# A nanobody against a helical face of a MerR regulator

A glycine set into a helix was the most distinctive residue of this site. Having no side chain, it left room among neighboring alanines, leucines and a methionine, and glutamates lay along the edge of this largely nonpolar surface. The target was a MerR-family transcriptional regulator from Deinococcus, and the binder was a 125-residue nanobody. All structures and binding outcomes here came from prediction, and none was measured.

Target sequence: MSAPIPLSIQEAAARLGVSPHTLRYYDREGLLDVPRASGGERRYSERELTLLRFLLHLRGTGMGMAGLRAYMALVREGEHTAPERRALLVAHEREVEARLLELQADLGAIRAKIARYDAHLGCDGAPARPVLDGPVLAAQRAAPPEVNA

Starting nanobody: DVQLVESGGGLVQPGGSLRLSCAASGRPVIVLAMGWFRQAPGKAREFVVAIDVFGKTVDAVSLEGRFTISRDNAKNTVYLQINSLRPEDTAVYYCASGHNVVIDVETFVSGLQYWGQGTLVTVSS

Folding the sequences together gives this model.
């Protein structure tokens, strides 16, 4: 069962799926003021875990430290900065969408190269391995089979 | 409320370099998109360079990359480095900011709310 809140840095890192080094780095960089117990150890409440989960999404989608610092500084400033926070996230969304399109094109080039090797090696026809489809192809595959039962 | 104070202007020779400072107060520079503008005597104020909260920069193409913006978060200060100075760079240089956090030049300029007093740069011919 999960440890009770507030969590130690080890428990928080495990809950968030990161190393304790990542959480120490975020604290050292001033992204989040994590309260400390009387012995000096960090204590992570639900508030810290919720904020950290979101920061990890932003980081995992490629936001640099400048953007993370800006976002958290706006959060600390107060509720009136919501329009600025929204604009920051919209700009990040556009960057992520652009990278997704570029990655999809790169994956297409990789798949074309694999198909050339399959033809050379005599593995013609449908791919022998599972592949991920884009949202358009996923929608075609998601047609409900139970409707015809 | 944001206050911006420029400094570092003065008399320089052609071909020289100069660094201007813009000290901000009221908000941390890490949440400000900030830019530099200049106004030569008898001319309209023109955009020089800006930096957004992500650290992305945009400069005026006509200035041929001679103007560089940077940010020092610890000093809450933005700098303008001017290289290869020419007599036509003589102007009052202004630091400016607003509520936009990213730089699309047209949107950034239209959203400016805070201006410094300006600092004079004179390039002797």
């Amino acid at each position: 069962m999960s440890a009770p809140i507030p969590l130690s840095i080890q428990e928080a890192a495990a809950r968030l799926g990161v190393s304790p080094h990542t959480l120490r780095y975020y604290d050292r960089e001033g992204l989040l003021d994590v309260p400390r117990a009387s012995g000096g150890e960090r204590r992570y409440s639900e508030r810290e875990l919720t904020l950290l989960r979101f920061l990890l999404h932003l980081r995992g989608t490629g936001m640099g430290m400048a953007g993370l610092r800006a976002y958290m500084a706006l959060v600390r400033e107060g509720e009136h900065t919501a329009p600025e926070r929204r604009a920051l996230l919209v700009a990040h969304e556009r960057e992520v969408e652009a990278r997704l399109l570029e990655l999809q094109a790169d994956l297409g080039a990789i798949r074309a190269k694999i198909a050339r090797y399959d033809a050379h090696l005599g593995c013609d026809g449908a791919p022998a391995r599972p592949v991920l489809d884009g949202p358009v192809l996923a929608a075609q595959r998601a047609a409900p089979p139970e409707v015809n039962a | 409320d944001v206050q911006l104070v420029e400094s570092g202007g003065g008399l320089v020779q052609p071909g020289g370099s100069l660094r201007l400072s813009c000290a901000a107060s009221g908000r941390p520079v890490i949440v400000l998109a900030m830019g530099w503008f200049r106004q030569a005597p008898g001319k309209a104020r023109e955009f020089v360079v800006a930096i957004d909260v992500f650290g992305k920069t945009v400069d005026a193409v006509s200035l041929e990359g001679r103007f560089t913006i940077s940010r020092d978060n610890a000093k809450n200060t933005v700098y303008l480095q001017i290289n290869s100075l020419r007599p036509e760079d003589t102007a009052v240089y202004y630091c400016a900011s607003g509520h936009n956090v990213v730089i699309d030049v047209e949107t950034f300029v239209s959203g400016l709310q805070y201006w410094g007093q300006g600092t004079l740069v004179t390039v002797s011919s």

Residues are numbered sequentially along each chain, without an antibody numbering scheme.

In the starting model, F54 of the binder's CDR2 loop lay against that glycine, G67, and against target M63, L88 and A91. Beside it, binder V53 touched target A70, and binder K56 formed a salt bridge with target E95. In CDR1, R27 paired with target E77 and E84, I30 rested on target R69 and A73, and V31 on target A73 and L74. From CDR3, V101 met target E84, A87 and L88, while V102 met target A91.

Each design was compared with the baseline, meaning the best design up to that point. Edits always refer to the binder.

## The nonpolar face

The first design combined V53D and F54A in CDR2 with H99Y in CDR3, and predicted binding shifted sharply for the worse. No reliable pose emerged. The edits put a charge where valine had met target A70, removed the ring that lay over target G67, and enlarged a residue that had only brushed target E84. Losing nonpolar packing was a plausible cause, but no single edit could be blamed.

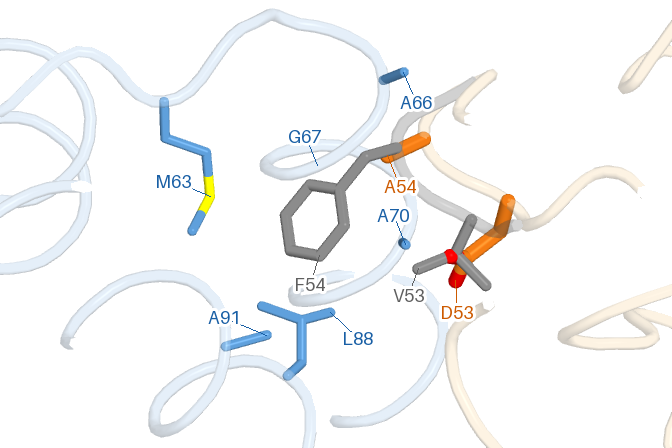
F54A and V53D laid onto the earlier pose near target M63, G67, A70 and L88, with old side chains gray, new ones orange and target residues blue. Throughout, dashed lines are the polar contacts of just the one model drawn; some don't hold up in repeat predictions, and the text doesn't count them.

The binder was next modified by I30T in CDR1, and its predicted affinity fell steeply. Isoleucine had rested on target R69 and A73, whereas the threonine variant could not be placed with confidence. Threonine keeps the branched shape but is smaller and carries a hydroxyl, suggesting that this spot needed more hydrocarbon surface.

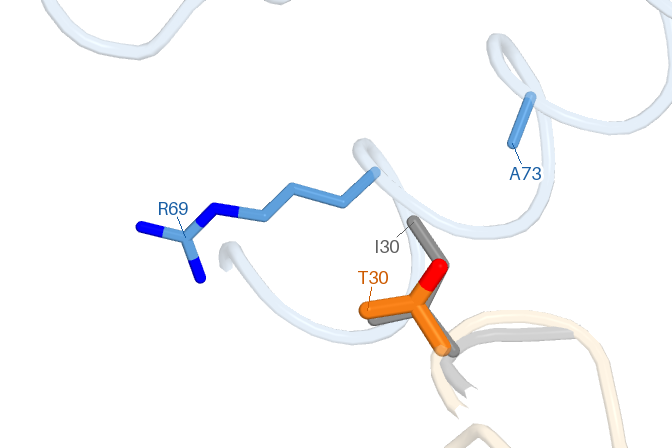
I30T laid onto the earlier pose beside target R69 and A73.

Computationally, the binder carrying I30S in CDR1 and V101N in CDR3 bound far less well than the baseline. Its pose was uncertain. Both edits made a nonpolar contact residue polar, one facing target R69 and A73, the other target E84, A87 and L88. The serine fitted the lesson from threonine, leaving the asparagine's own effect unknown.

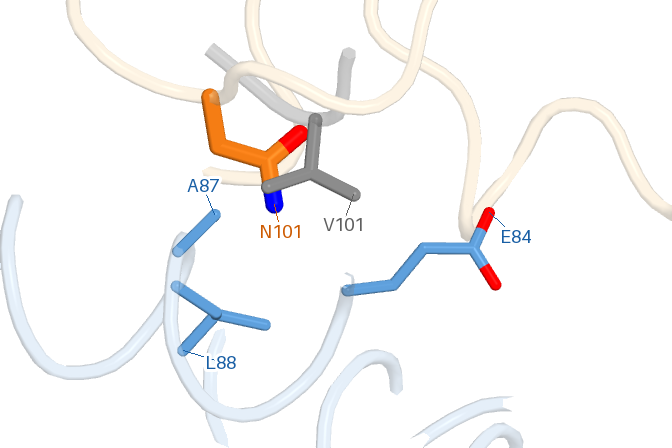
V101N near target E84, A87 and L88.

Placing V53Q and F54Y in CDR2 of the baseline shifted predicted binding strongly downward. Again there was no dependable pose. Glutamine brought a longer, polar side chain to target A70, and tyrosine added a hydroxyl to the ring lying among target M63, G67, L88 and A91. Burying polar groups without partners is costly, and either edit might have incurred that cost.

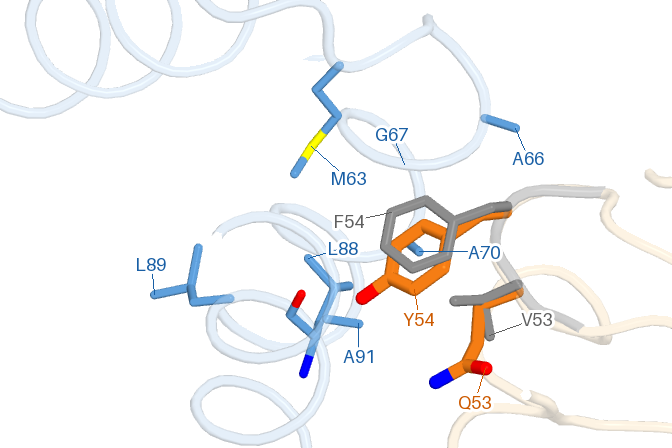
F54Y and V53Q laid onto the earlier pose near target M63, G67, A70, L88 and A91.

## Around the target's glutamates

Through N100P and L112V, both in CDR3, the binder's predicted affinity rose. Asparagine 100 had made no lasting contact, but proline settled against target E84, while binder V101 gave up its contacts with E84 and L88. Position 112 stayed off the target with either residue. Proline restricts the backbone and may have steadied the loop, although its effect was not separated from that of L112V. Both edits entered the baseline.

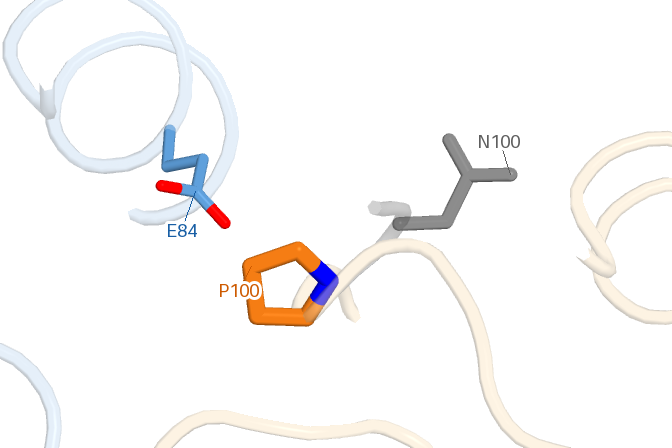
N100P beside target E84, with the old binder laid onto the new pose.

In the calculation, the design carrying R27K in CDR1 bound much more weakly than the baseline. Arginine had formed salt bridges with target E77 and E84, and with lysine no convincing pose was found. Because the positive charge was retained, the likely difference was geometry: arginine reaches farther, and its broad guanidinium group can hydrogen-bond in several directions.

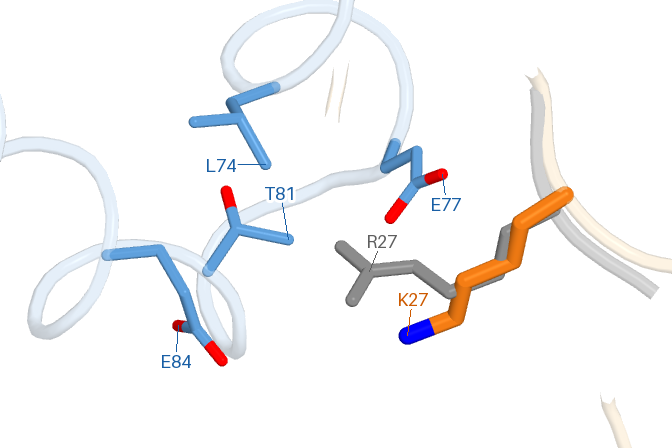
R27K near target L74, E77, T81 and E84.

## CDR2 along the helix

V53Y, placed in CDR2 of the baseline, moved predicted binding far in the unfavorable direction. Valine had fitted against target A70, but the tyrosine variant had no trustworthy pose. The large ring and its hydroxyl probably could not be accommodated so close to the helix. Aspartate and glutamine, tried here alongside other edits, were likewise larger or more polar than valine.

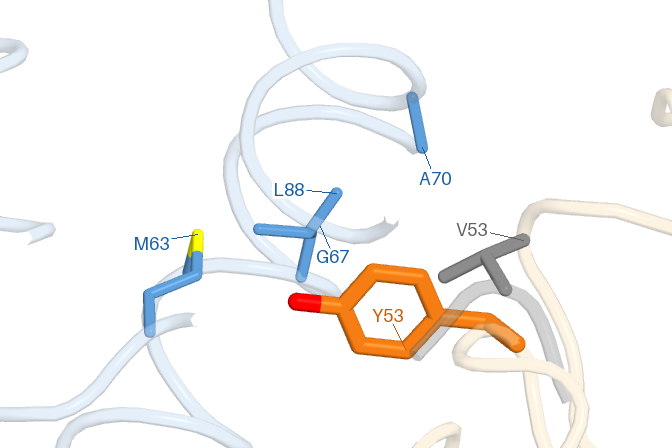
V53Y near target M63, G67, A70 and L88.

With G55E, also in CDR2, the binder's expected affinity increased. Glycine had made no consistent contact, whereas glutamate lay against target A66. Alanine offers no charged partner, so the gain may have come from packing by the glutamate's methylene groups, or from a less flexible backbone. G55E was carried forward.

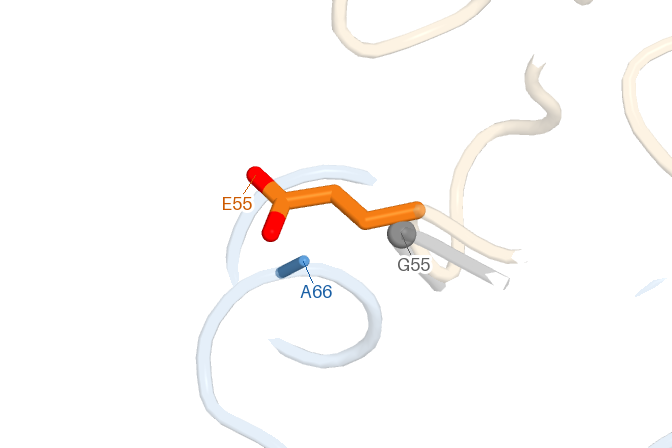
G55E beside target A66.

## Across the loops

The design carrying R27M in CDR1, E55A in CDR2 and P100G in CDR3 was computed to bind far worse than the baseline. It yielded no reliable pose. Methionine could not form salt bridges with target E77 and E84, alanine shortened the side chain on target A66, and glycine removed the ring on E84. Given the lysine result, losing arginine might have sufficed, but the contributions could not be separated.

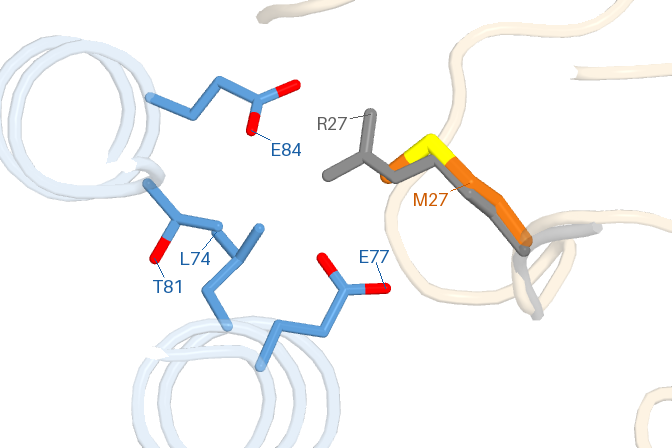
R27M laid onto the earlier pose near target L74, E77, T81 and E84.

Introducing Q113A into CDR3 left predicted binding about where it was. Neither glutamine nor alanine made sustained contact with the target, which suited a position indifferent to trimming. Binder P100 picked up a contact with target L88, without evident benefit. The edit was not kept.

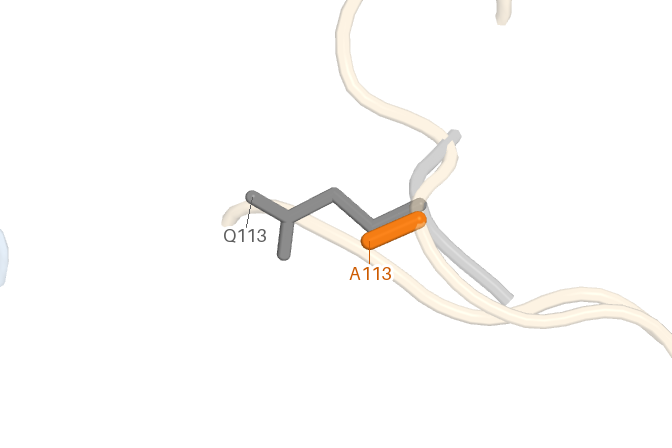
Q113A, with no target residue close enough to be drawn.

When the binder was modified by I30L in CDR1, its modelled affinity held roughly steady. Isoleucine had packed on target R69 and A73, while leucine only grazed R69, A70 and A73. Meanwhile, binder P100 and V101 gained contact with target L88, possibly compensating. Set beside threonine and serine, leucine suggested that size and nonpolar character mattered more here than exact branching. The baseline retained I30.

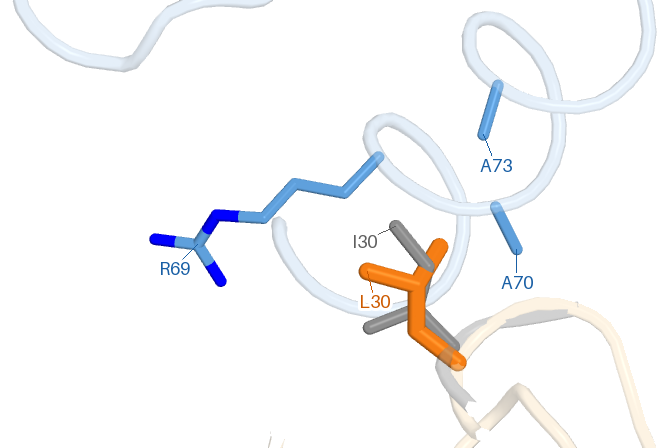
I30L near target R69, A70 and A73.

Computationally, the binder carrying L32M in CDR1 with V102I and V109T in CDR3 bound better than the baseline. None of these positions held a steady target contact immediately before or after the edits, V102 having already lost its starting contact with target A91. Binder P100 and V101 gained packing on target L88, perhaps through a shift in the loops. The same gains had accompanied I30L without an improvement, however, so contacts did not fully explain the result. All three edits joined the baseline.

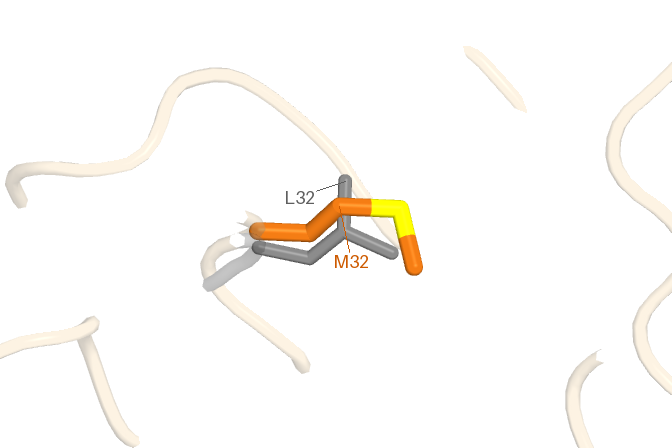
L32M, with no target residue near enough to be shown.

Adding I103P and E106G to CDR3 left predicted binding essentially unchanged. Isoleucine had only skimmed target R94, and proline lost that touch. Position 106 had no stable contact either way. This stretch apparently contributed little directly, and neither edit was retained.

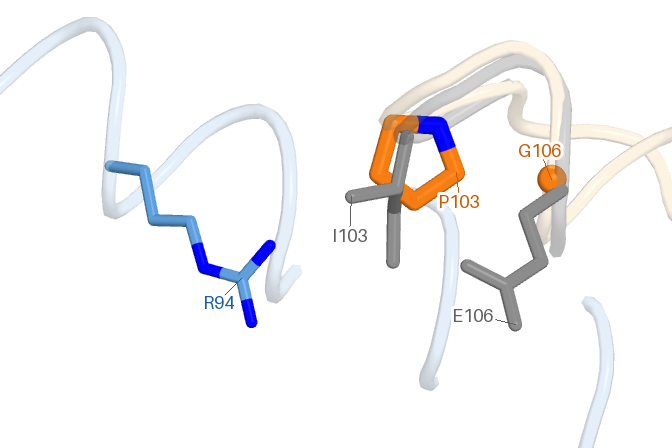
I103P and E106G, shown with target R94.

## The surface around G67

Through F54N in CDR2, the binder's predicted affinity fell. Phenylalanine had packed across target M63, G67, L88 and A91, whereas the smaller, polar asparagine made only glancing contact with A66, G67 and L88. Binder I30 also came away from target R69 and A73, and binder P100 from L88. The ring therefore seemed both to cover its own patch and to help seat the other loops.

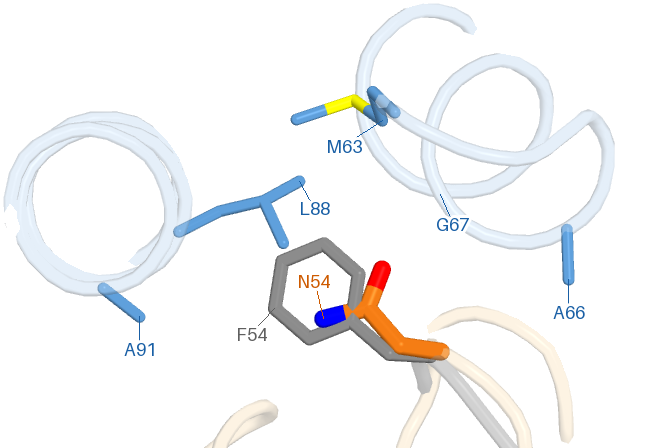
F54N near target M63, A66, G67, L88 and A91.

The design carrying V31I in CDR1 with F54L and E55P in CDR2 was predicted to bind much less well than the baseline. Isoleucine 31 kept valine's contacts with target A73 and L74 and reached A70 and E77, and binder R27 added packing on E77. Leucine 54, however, retained only target L88, and proline 55 scarcely reached target A66. Binder I30 lost target R69, while binder V53 and P100 lost L88. New contacts in CDR1 apparently could not offset the losses, though the blame could not be assigned to one edit.

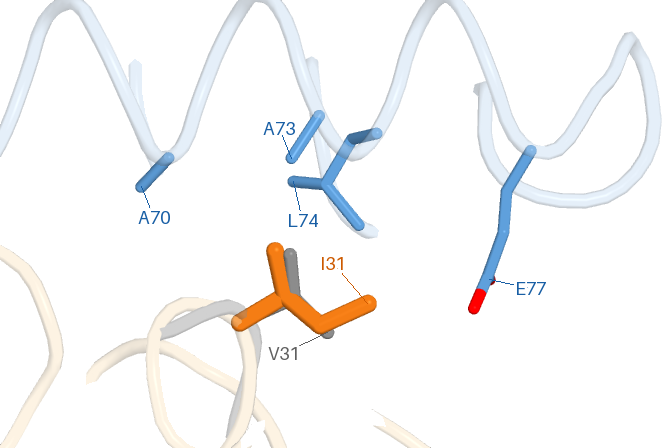
V31I near target A70, A73, L74 and E77.

## The resulting complex

The best design overall carried L32M, G55E, N100P, V102I, V109T and L112V. It was predicted to bind far better than the starting nanobody, with a confidently modelled interface.

Final sequence: DVQLVESGGGLVQPGGSLRLSCAASGRPVIVMAMGWFRQAPGKAREFVVAIDVFEKTVDAVSLEGRFTISRDNAKNTVYLQINSLRPEDTAVYYCASGHPVIIDVETFTSGVQYWGQGTLVTVSS

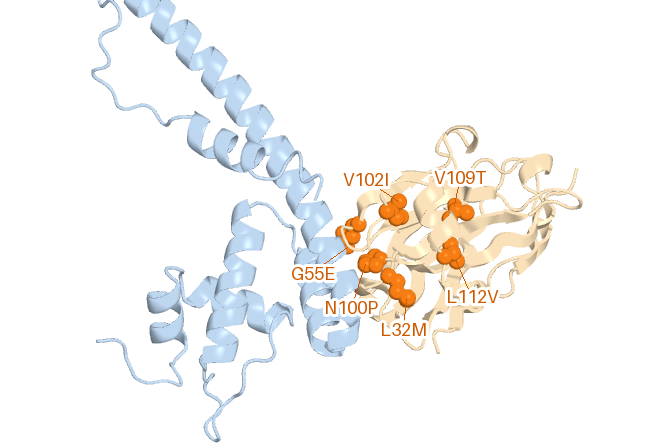
The whole final complex, with the target pale blue, the binder pale orange and side chains that differ from the start as orange spheres.

## What this target wants from a binder

The predictions favored nonpolar side chains fitted closely to the helices. At binder position 54, they preferred phenylalanine, spanning target M63, G67, L88 and A91. At 53, they preferred compact valine against target A70 and L88. Position 30 accepted isoleucine or leucine beside target R69 and A73, while V31 covered target A73 and L74.

Around this core, the predictions favored arginine at binder position 27 for target E77 and E84, and glutamate over glycine at 55, beside target A66. In CDR3, the best model placed P100 on target E84 and L88, and V101 on L88 and A91, although neither position was tested alone.

The clearest changes to avoid, each predicted to weaken binding on its own, were lysine at 27, threonine at 30, tyrosine at 53 and asparagine at 54. More broadly, the predictions favored keeping polar groups and ill-fitting bulk out of the core, while allowing more freedom at peripheral binder positions such as 103, 106 and 113.